Minibinder substitutions against a phage-related protein

The target was a phage-related protein from Pseudomonadota, or possibly one domain of it: MNEKPIDWRGSSLRDIKNNDIFTPSARKEAGHQLSQVQVGLELDDWKPFDIVGPGTKEIRINLGDGWFRVMYVAKFPEAVYVLHCFKKKTTSTSNHDKEITATRYKALIQERSKK

Its site centred on a helical surface from P24 to V39, bordered by W8, I16, K17 and the loops around M1 and L41. All structures and binding outcomes here came from computation, and none was measured.

The starting binder had 91 residues: HISEEDRKILNILLKLAKKGIKEINKYIENNPESQGLSAPPHQIWRKLRIFARLAKKALNPKATPEEYEKYVDMMASLSKKIVALIKIVLQ

Predicted complex (target, then binder):
Amino acid sequence: MNEKPIDWRGSSLRDIKNNDIFTPSARKEAGHQLSQVQVGLELDDWKPFDIVGPGTKEIRINLGDGWFRVMYVAKFPEAVYVLHCFKKKTTSTSNHDKEITATRYKALIQERSKK
Amino acid sequence: HISEEDRKILNILLKLAKKGIKEINKYIENNPESQGLSAPPHQIWRKLRIFARLAKKALNPKATPEEYEKYVDMMASLSKKIVALIKIVLQ
């Protein structure tokens, strides 16, 4: 069994480590969910999010201290790409968070096409 | 179709993993340095949860022989990684 490495795009690693964005309990659970993706297991609660880029998926972490999301792409063989980590303010994902994710998706695709 | 002995062993492993998950989680919650994503106790906790999930999948009577073999192979691989992490913690 191979465990895909995680490639953290933009500020995504800094954001998930930032206690003002991700509580310690949400970060702990996000780490677990990402580990499952790294070994090719289906998540219990995920949602496709292709509007920001084909193959983009959303890890959904709903806790008493908030609703947290990790946007990722796992279809490529070399890595699990984490595009954006954020706390939701409403039941719908904000345009701001969609734009961040889409920008990073586009940058990822451009980077992959150069080599 | 798993044997009666294999089913017994898998249930023992699942029970042990569940106890380990609970105790490691308590440790992480009480030790701030272990709350980071790369901290070995956090990694052990995550890998034990995956190990337990694979044991449950292997115990599922609907699993095909091919799926069963895959789950057991993944459990074996995780066990090696967990042991390596334990060695880091105990040094």

Round 1 changed R to Q at position 46 and R to G at position 49, both in binder helix 2. The variant showed reduced predicted binding. R46 had lain against target G31 and H32 and hydrogen-bonded to S35, while R49 had contacted H32 and formed a salt bridge with target E29. The variant could not be placed reliably, so its contacts were unknown.

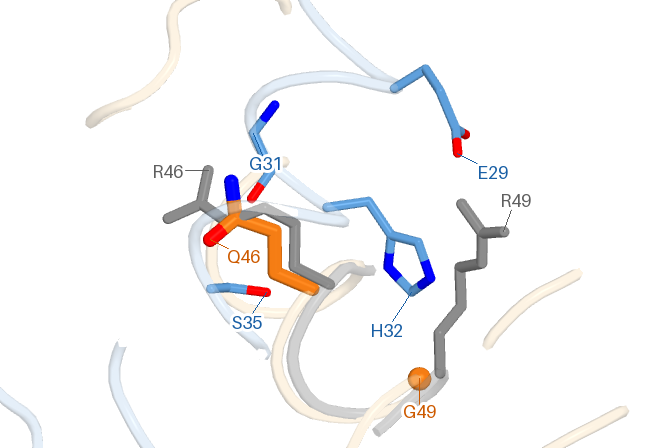
R to Q at position 46 and R to G at position 49, old side chains gray and new orange, with target E29, G31, H32 and S35 in blue. In every panel, a dashed line is a polar contact in that particular model; only those that persist from model to model count as bonds in the text.

In round 2, R to Y at position 49 was expected to weaken binding. No dependable pose emerged, but neutral tyrosine could not have kept the salt bridge to target E29, a plausible cost in this design.

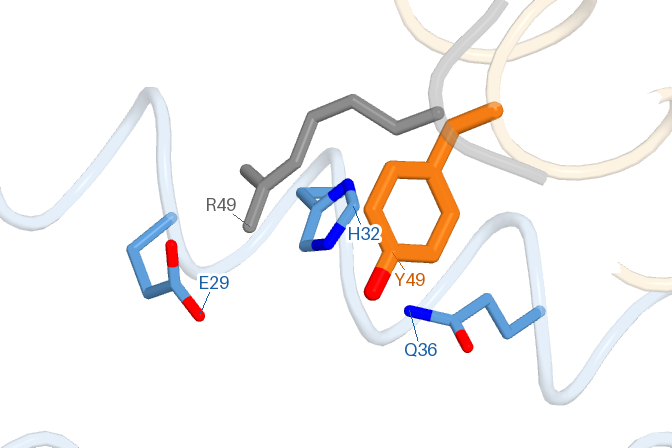
R to Y at position 49, with target E29, H32 and Q36.

Round 3 entered Q to F at position 35, in a binder loop; predicted binding stayed about the same. Glutamine had only grazed target P24, and phenylalanine found no lasting partner. Binder L37 lost contact with target I16 at little apparent cost. The starting design remained the running best.

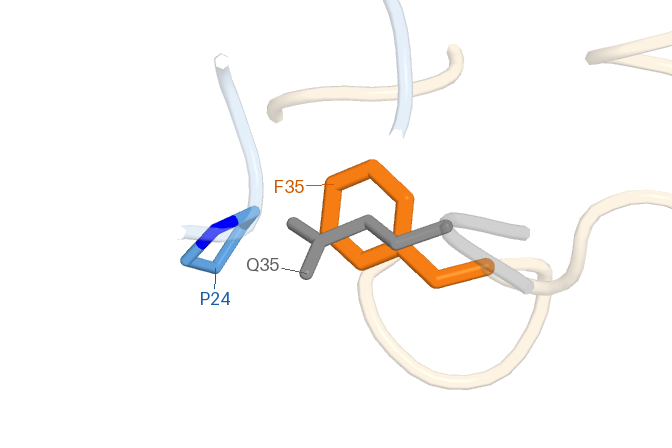
Q to F at position 35, with target P24.

With I to V at position 50 and K to G at position 81 in round 4, the binder was predicted to bind far less avidly. I50, in helix 2, had rested on target S35 and Q36, and K81, in helix 3, had paired with target E3. Less packing, the missing charge or a helix loosened by glycine could each have contributed, but the pose was uncertain.

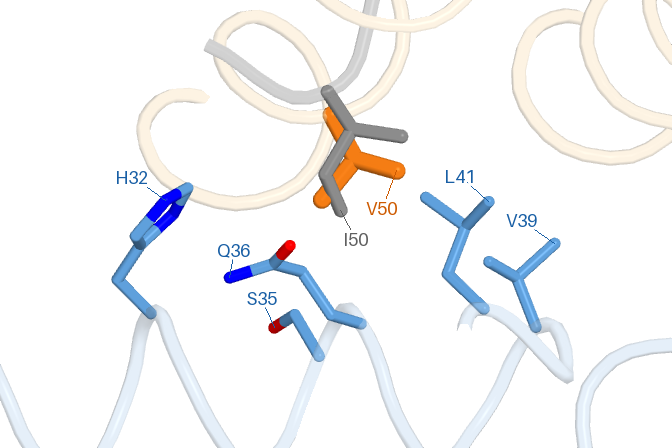
I to V at position 50, with target S35, Q36 and V39.

When I to Y at position 50 was introduced in round 5, modelled binding was greatly weakened. No reliable complex was obtained. The large ring probably did not fit where isoleucine had met the target helix.

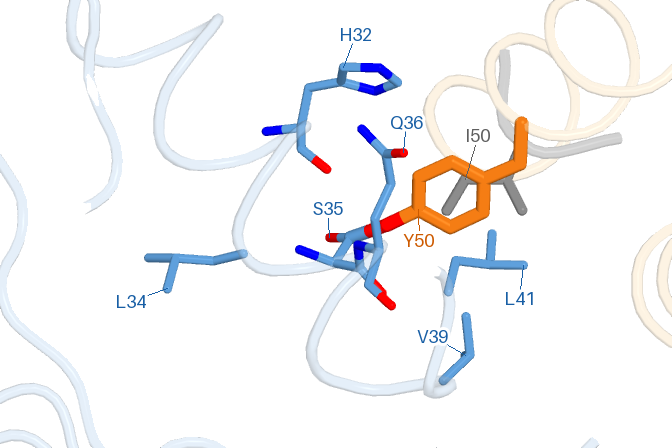
I to Y at position 50, with target S35, Q36 and V39.

The round 6 variant, R to M at position 46 with I to N at position 50, showed sharply reduced predicted binding. Its placement was unresolved. Methionine could not be expected to keep the hydrogen bond to target S35, and polar asparagine may have been a poor substitute for isoleucine's packing.

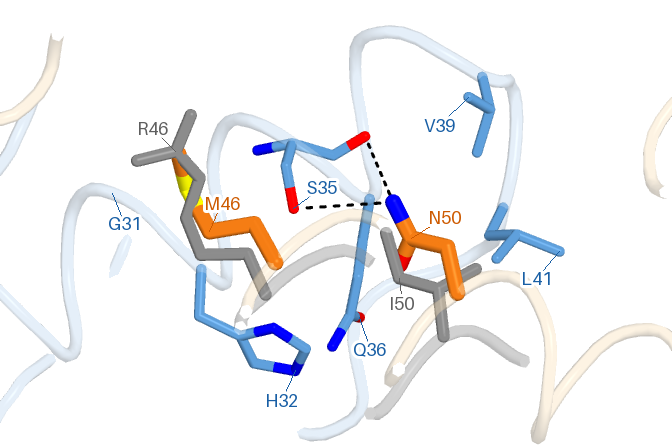
R to M at position 46 and I to N at position 50, with target G31, H32, S35 and Q36.

In round 7, R to F at position 46 was expected to improve binding greatly. Phenylalanine gave up the hydrogen bond but still covered target G31, H32 and S35, and also reached K28. Glycine leaves a shallow hollow on a helix, and the one at G31 probably suited a flat hydrophobic ring. Elsewhere, binder R53 gained a salt bridge to target D44, K81 hydrogen-bonded to the target M1 backbone, and W45 left target H32. This became the running best.

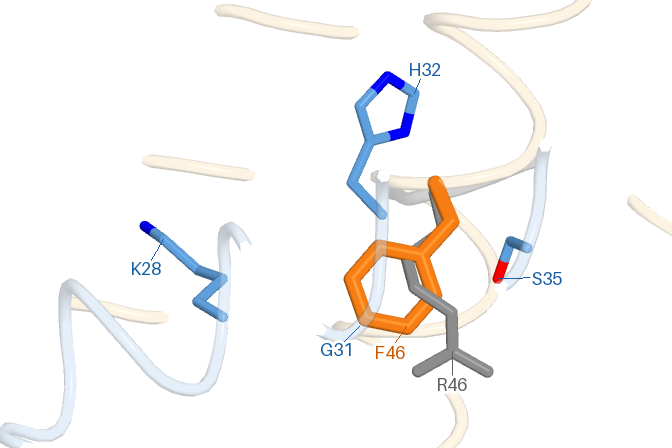
R to F at position 46, with target K28, G31, H32 and S35.

Round 8 entered L to R at position 37 and I to L at position 50; relative to the running best, predicted binding deteriorated severely. Loop residue L37 had nestled against target W8, I16 and R27, a partly hydrophobic, partly positive patch likely to disfavor arginine. Leucine also altered the branching at position 50. The new contacts could not be assigned.

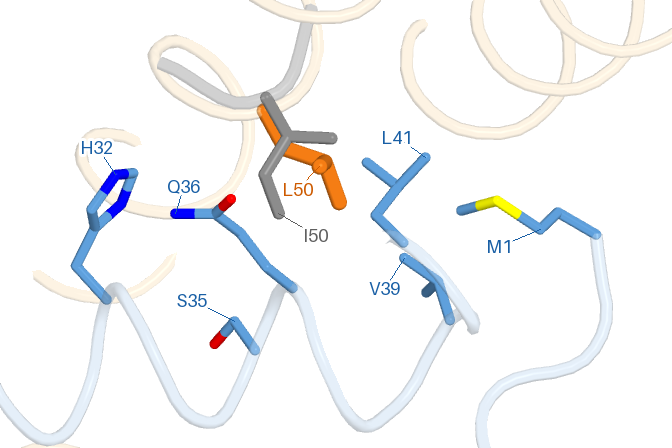
I to L at position 50, with target S35, Q36 and V39.

Round 9 combined I to D at position 28, H to D at position 42 and R to Q at position 49, and the binder was predicted to bind much less avidly. D28, in helix 1, turned a marginal contact with target K28 into a salt bridge, but D42, in helix 2, lost histidine's packing on that lysine. Q49 kept target H32 without the bridge to E29, and binder R53 lost target D44. The new ion pair apparently fell well short of compensating.

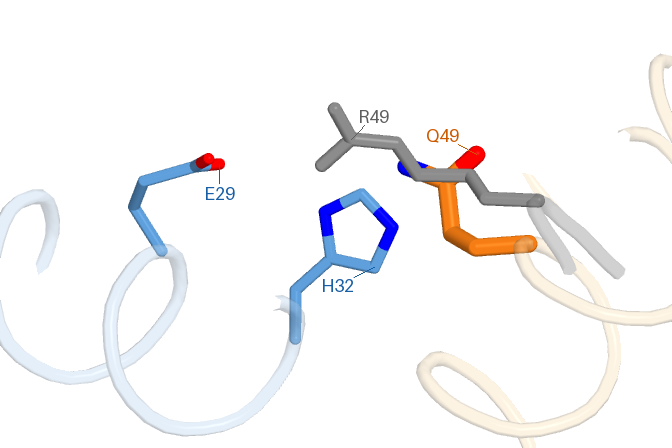
R to Q at position 49, with target E29 and H32.

When R to W at position 49 was introduced in round 10, computed binding was weakened. Tryptophan still lay on target H32, but the salt bridge to target E29 was gone, and binder M74 slipped off target L41. A larger ring alone did not seem to repay those losses.

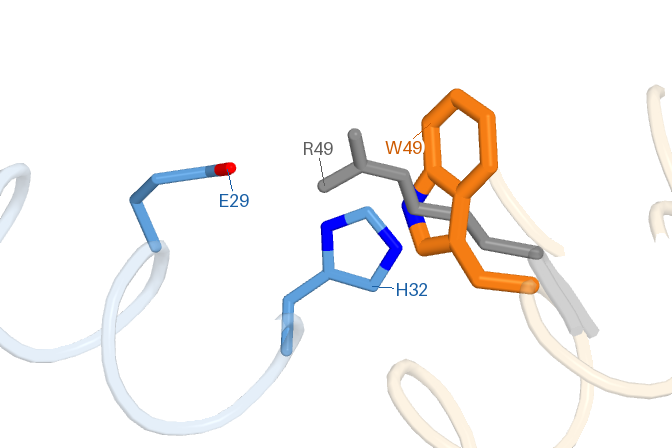
R to W at position 49, with target E29 and H32.

The round 11 variant, N to W at position 25 with R to H at position 49, showed greatly reduced predicted binding. N25, in helix 1, had hydrogen-bonded to target K28. Losing that bond together with the bridge to target E29 was a possible cause, though no trustworthy pose supported it.

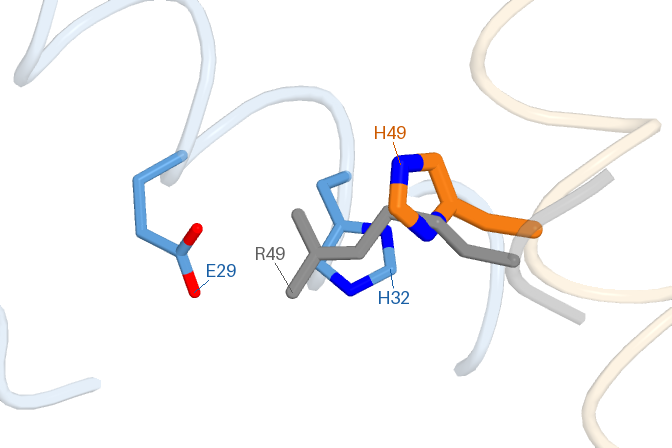
R to H at position 49, with target E29 and H32.

In round 12, G to E at position 36 with H to M at position 42 was expected to improve binding. The loop glycine had made no stable contact, whereas glutamate formed a salt bridge with target K17. M42 stayed on target K28, perhaps matching its hydrocarbon stem better than histidine, while binder F46 drew away from that lysine. Either substitution could have supplied the gain, and both were carried forward.

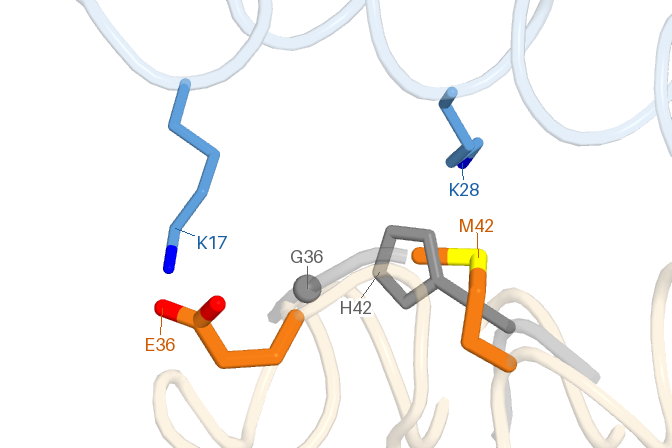
G to E at position 36 and H to M at position 42, with target K17 and K28.

Round 13 entered W to Y at position 45, R to H at position 49 and M to F at position 74; predicted binding improved. Y45, in helix 2, kept tryptophan's contact with target K28, and H49 held target H32 without the salt bridge. F74, in helix 3, retained target M1 and V39 but left L41. Binder E29 now paired with target K28, and binder L54 and K57 reached target M1 and L41 respectively, while salt bridges from K47 to target E3 and R53 to target D44 disappeared. Better hydrophobic packing may have offset the lost ion pairs, though no single substitution could be credited. The variant became the running best.

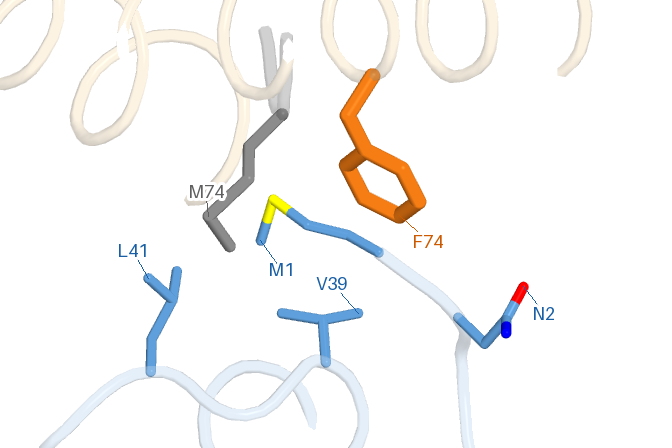
M to F at position 74, with target M1, V39 and L41.

With L to I at position 37, R to V at position 53 and F to H at position 74 in round 14, the binder was predicted to bind far less avidly. R53, in helix 2, had hydrogen-bonded to target Q36 and the E42 backbone, which valine's side chain cannot do. The other substitutions reshaped the residue facing target W8 and put a polar ring by target M1 and V39. No clear pose was found, and the causes could not be separated.

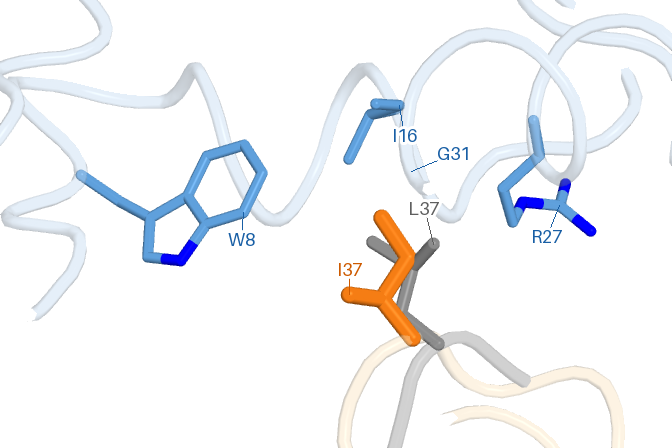
L to I at position 37, with target W8, I16 and R27.

When K to M at position 57, in helix 2, was introduced in round 15, modelled binding was left essentially unchanged. Both side chains leaned on target L41, suggesting that this contact needed only an aliphatic chain. K57 was kept.

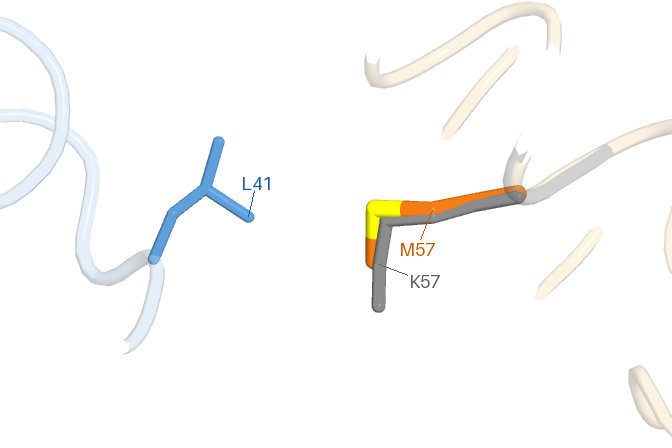
K to M at position 57, with target L41.

The round 16 variant, with F to W at position 46, H to R at position 49 and F to M at position 74, showed reduced predicted binding. W46 hydrogen-bonded to the target K28 backbone and kept G31 and H32, but lost S35. R49 regained target E29 and M74 regained target L41, yet binder L37, L54 and K57 came off target I16, M1 and L41 respectively. That lost packing may have outweighed the added polar contacts.

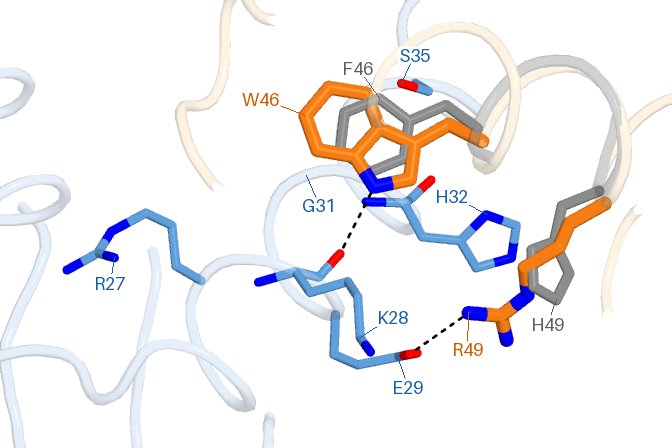
F to W at position 46 and H to R at position 49, with target K28, E29, G31, H32 and S35.

In round 17, E to L at position 29, E to R at position 36 and F to I at position 74 were together expected to weaken binding greatly. L29, in helix 1, lost the salt bridge to target K28. E36 had by then only brushed target K17, and arginine found no steady partner. I74 held target M1 but not V39, and binder L37 lost target W8 while L54 and K70 lost target M1. The harm may have been spread across the interface.

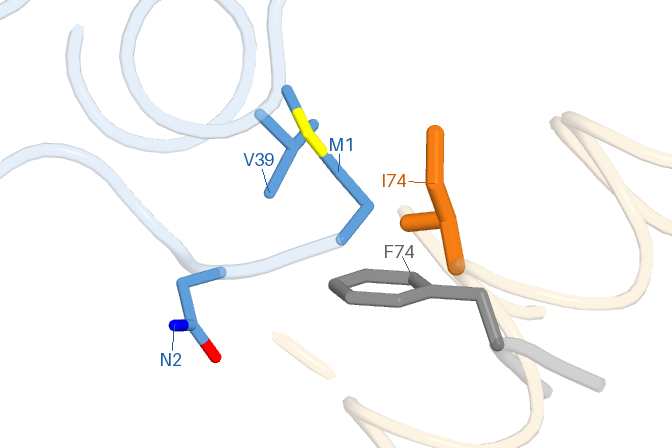
F to I at position 74, with target M1, N2 and V39.

The best design overall was that of round 13, predicted to bind far better than the start. It carried E36, M42, Y45, F46, H49 and F74: HISEEDRKILNILLKLAKKGIKEINKYIENNPESQELSAPPMQIYFKLHIFARLAKKALNPKATPEEYEKYVDFMASLSKKIVALIKIVLQ

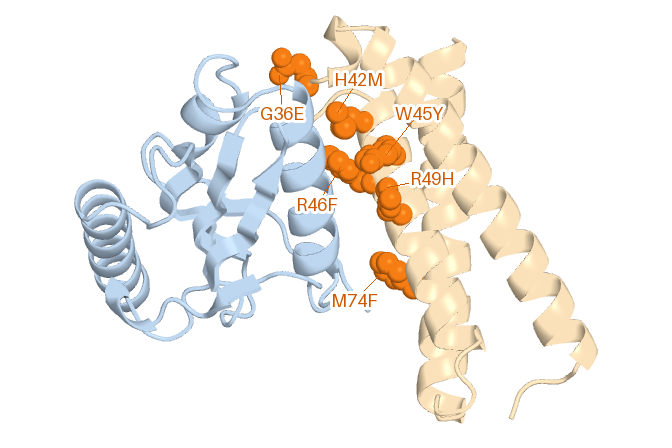
The final complex, target pale blue and binder pale orange, with side chains that differ from the start as orange spheres.

Against this target, the predictions favored phenylalanine at binder position 46, over target G31, H32 and S35, the only gain traced to a single substitution. Beside it they favored isoleucine at 50, since every variant replacing it fared far worse, although only tyrosine was tried alone. On the weaker evidence of combined substitutions, they favored leucine at 37 against target W8 and I16, phenylalanine at 74 against target M1 and V39, and arginine at 53 for hydrogen bonds to target Q36 and E42. In the best design, target K28 was surrounded by packing from M42 and Y45 and polar contacts from N25 and E29, while binder E36 and K81 offered opposite charges to target K17 and E3.

The predictions disfavored tyrosine at 50 and a lone swap of arginine for a large aromatic at 49, where histidine succeeded only alongside Y45 and F74. Variants that added charge at 37 or polarity at 74 also fared poorly, and more hydrophobic side chains at 35 or 57 brought no predicted benefit.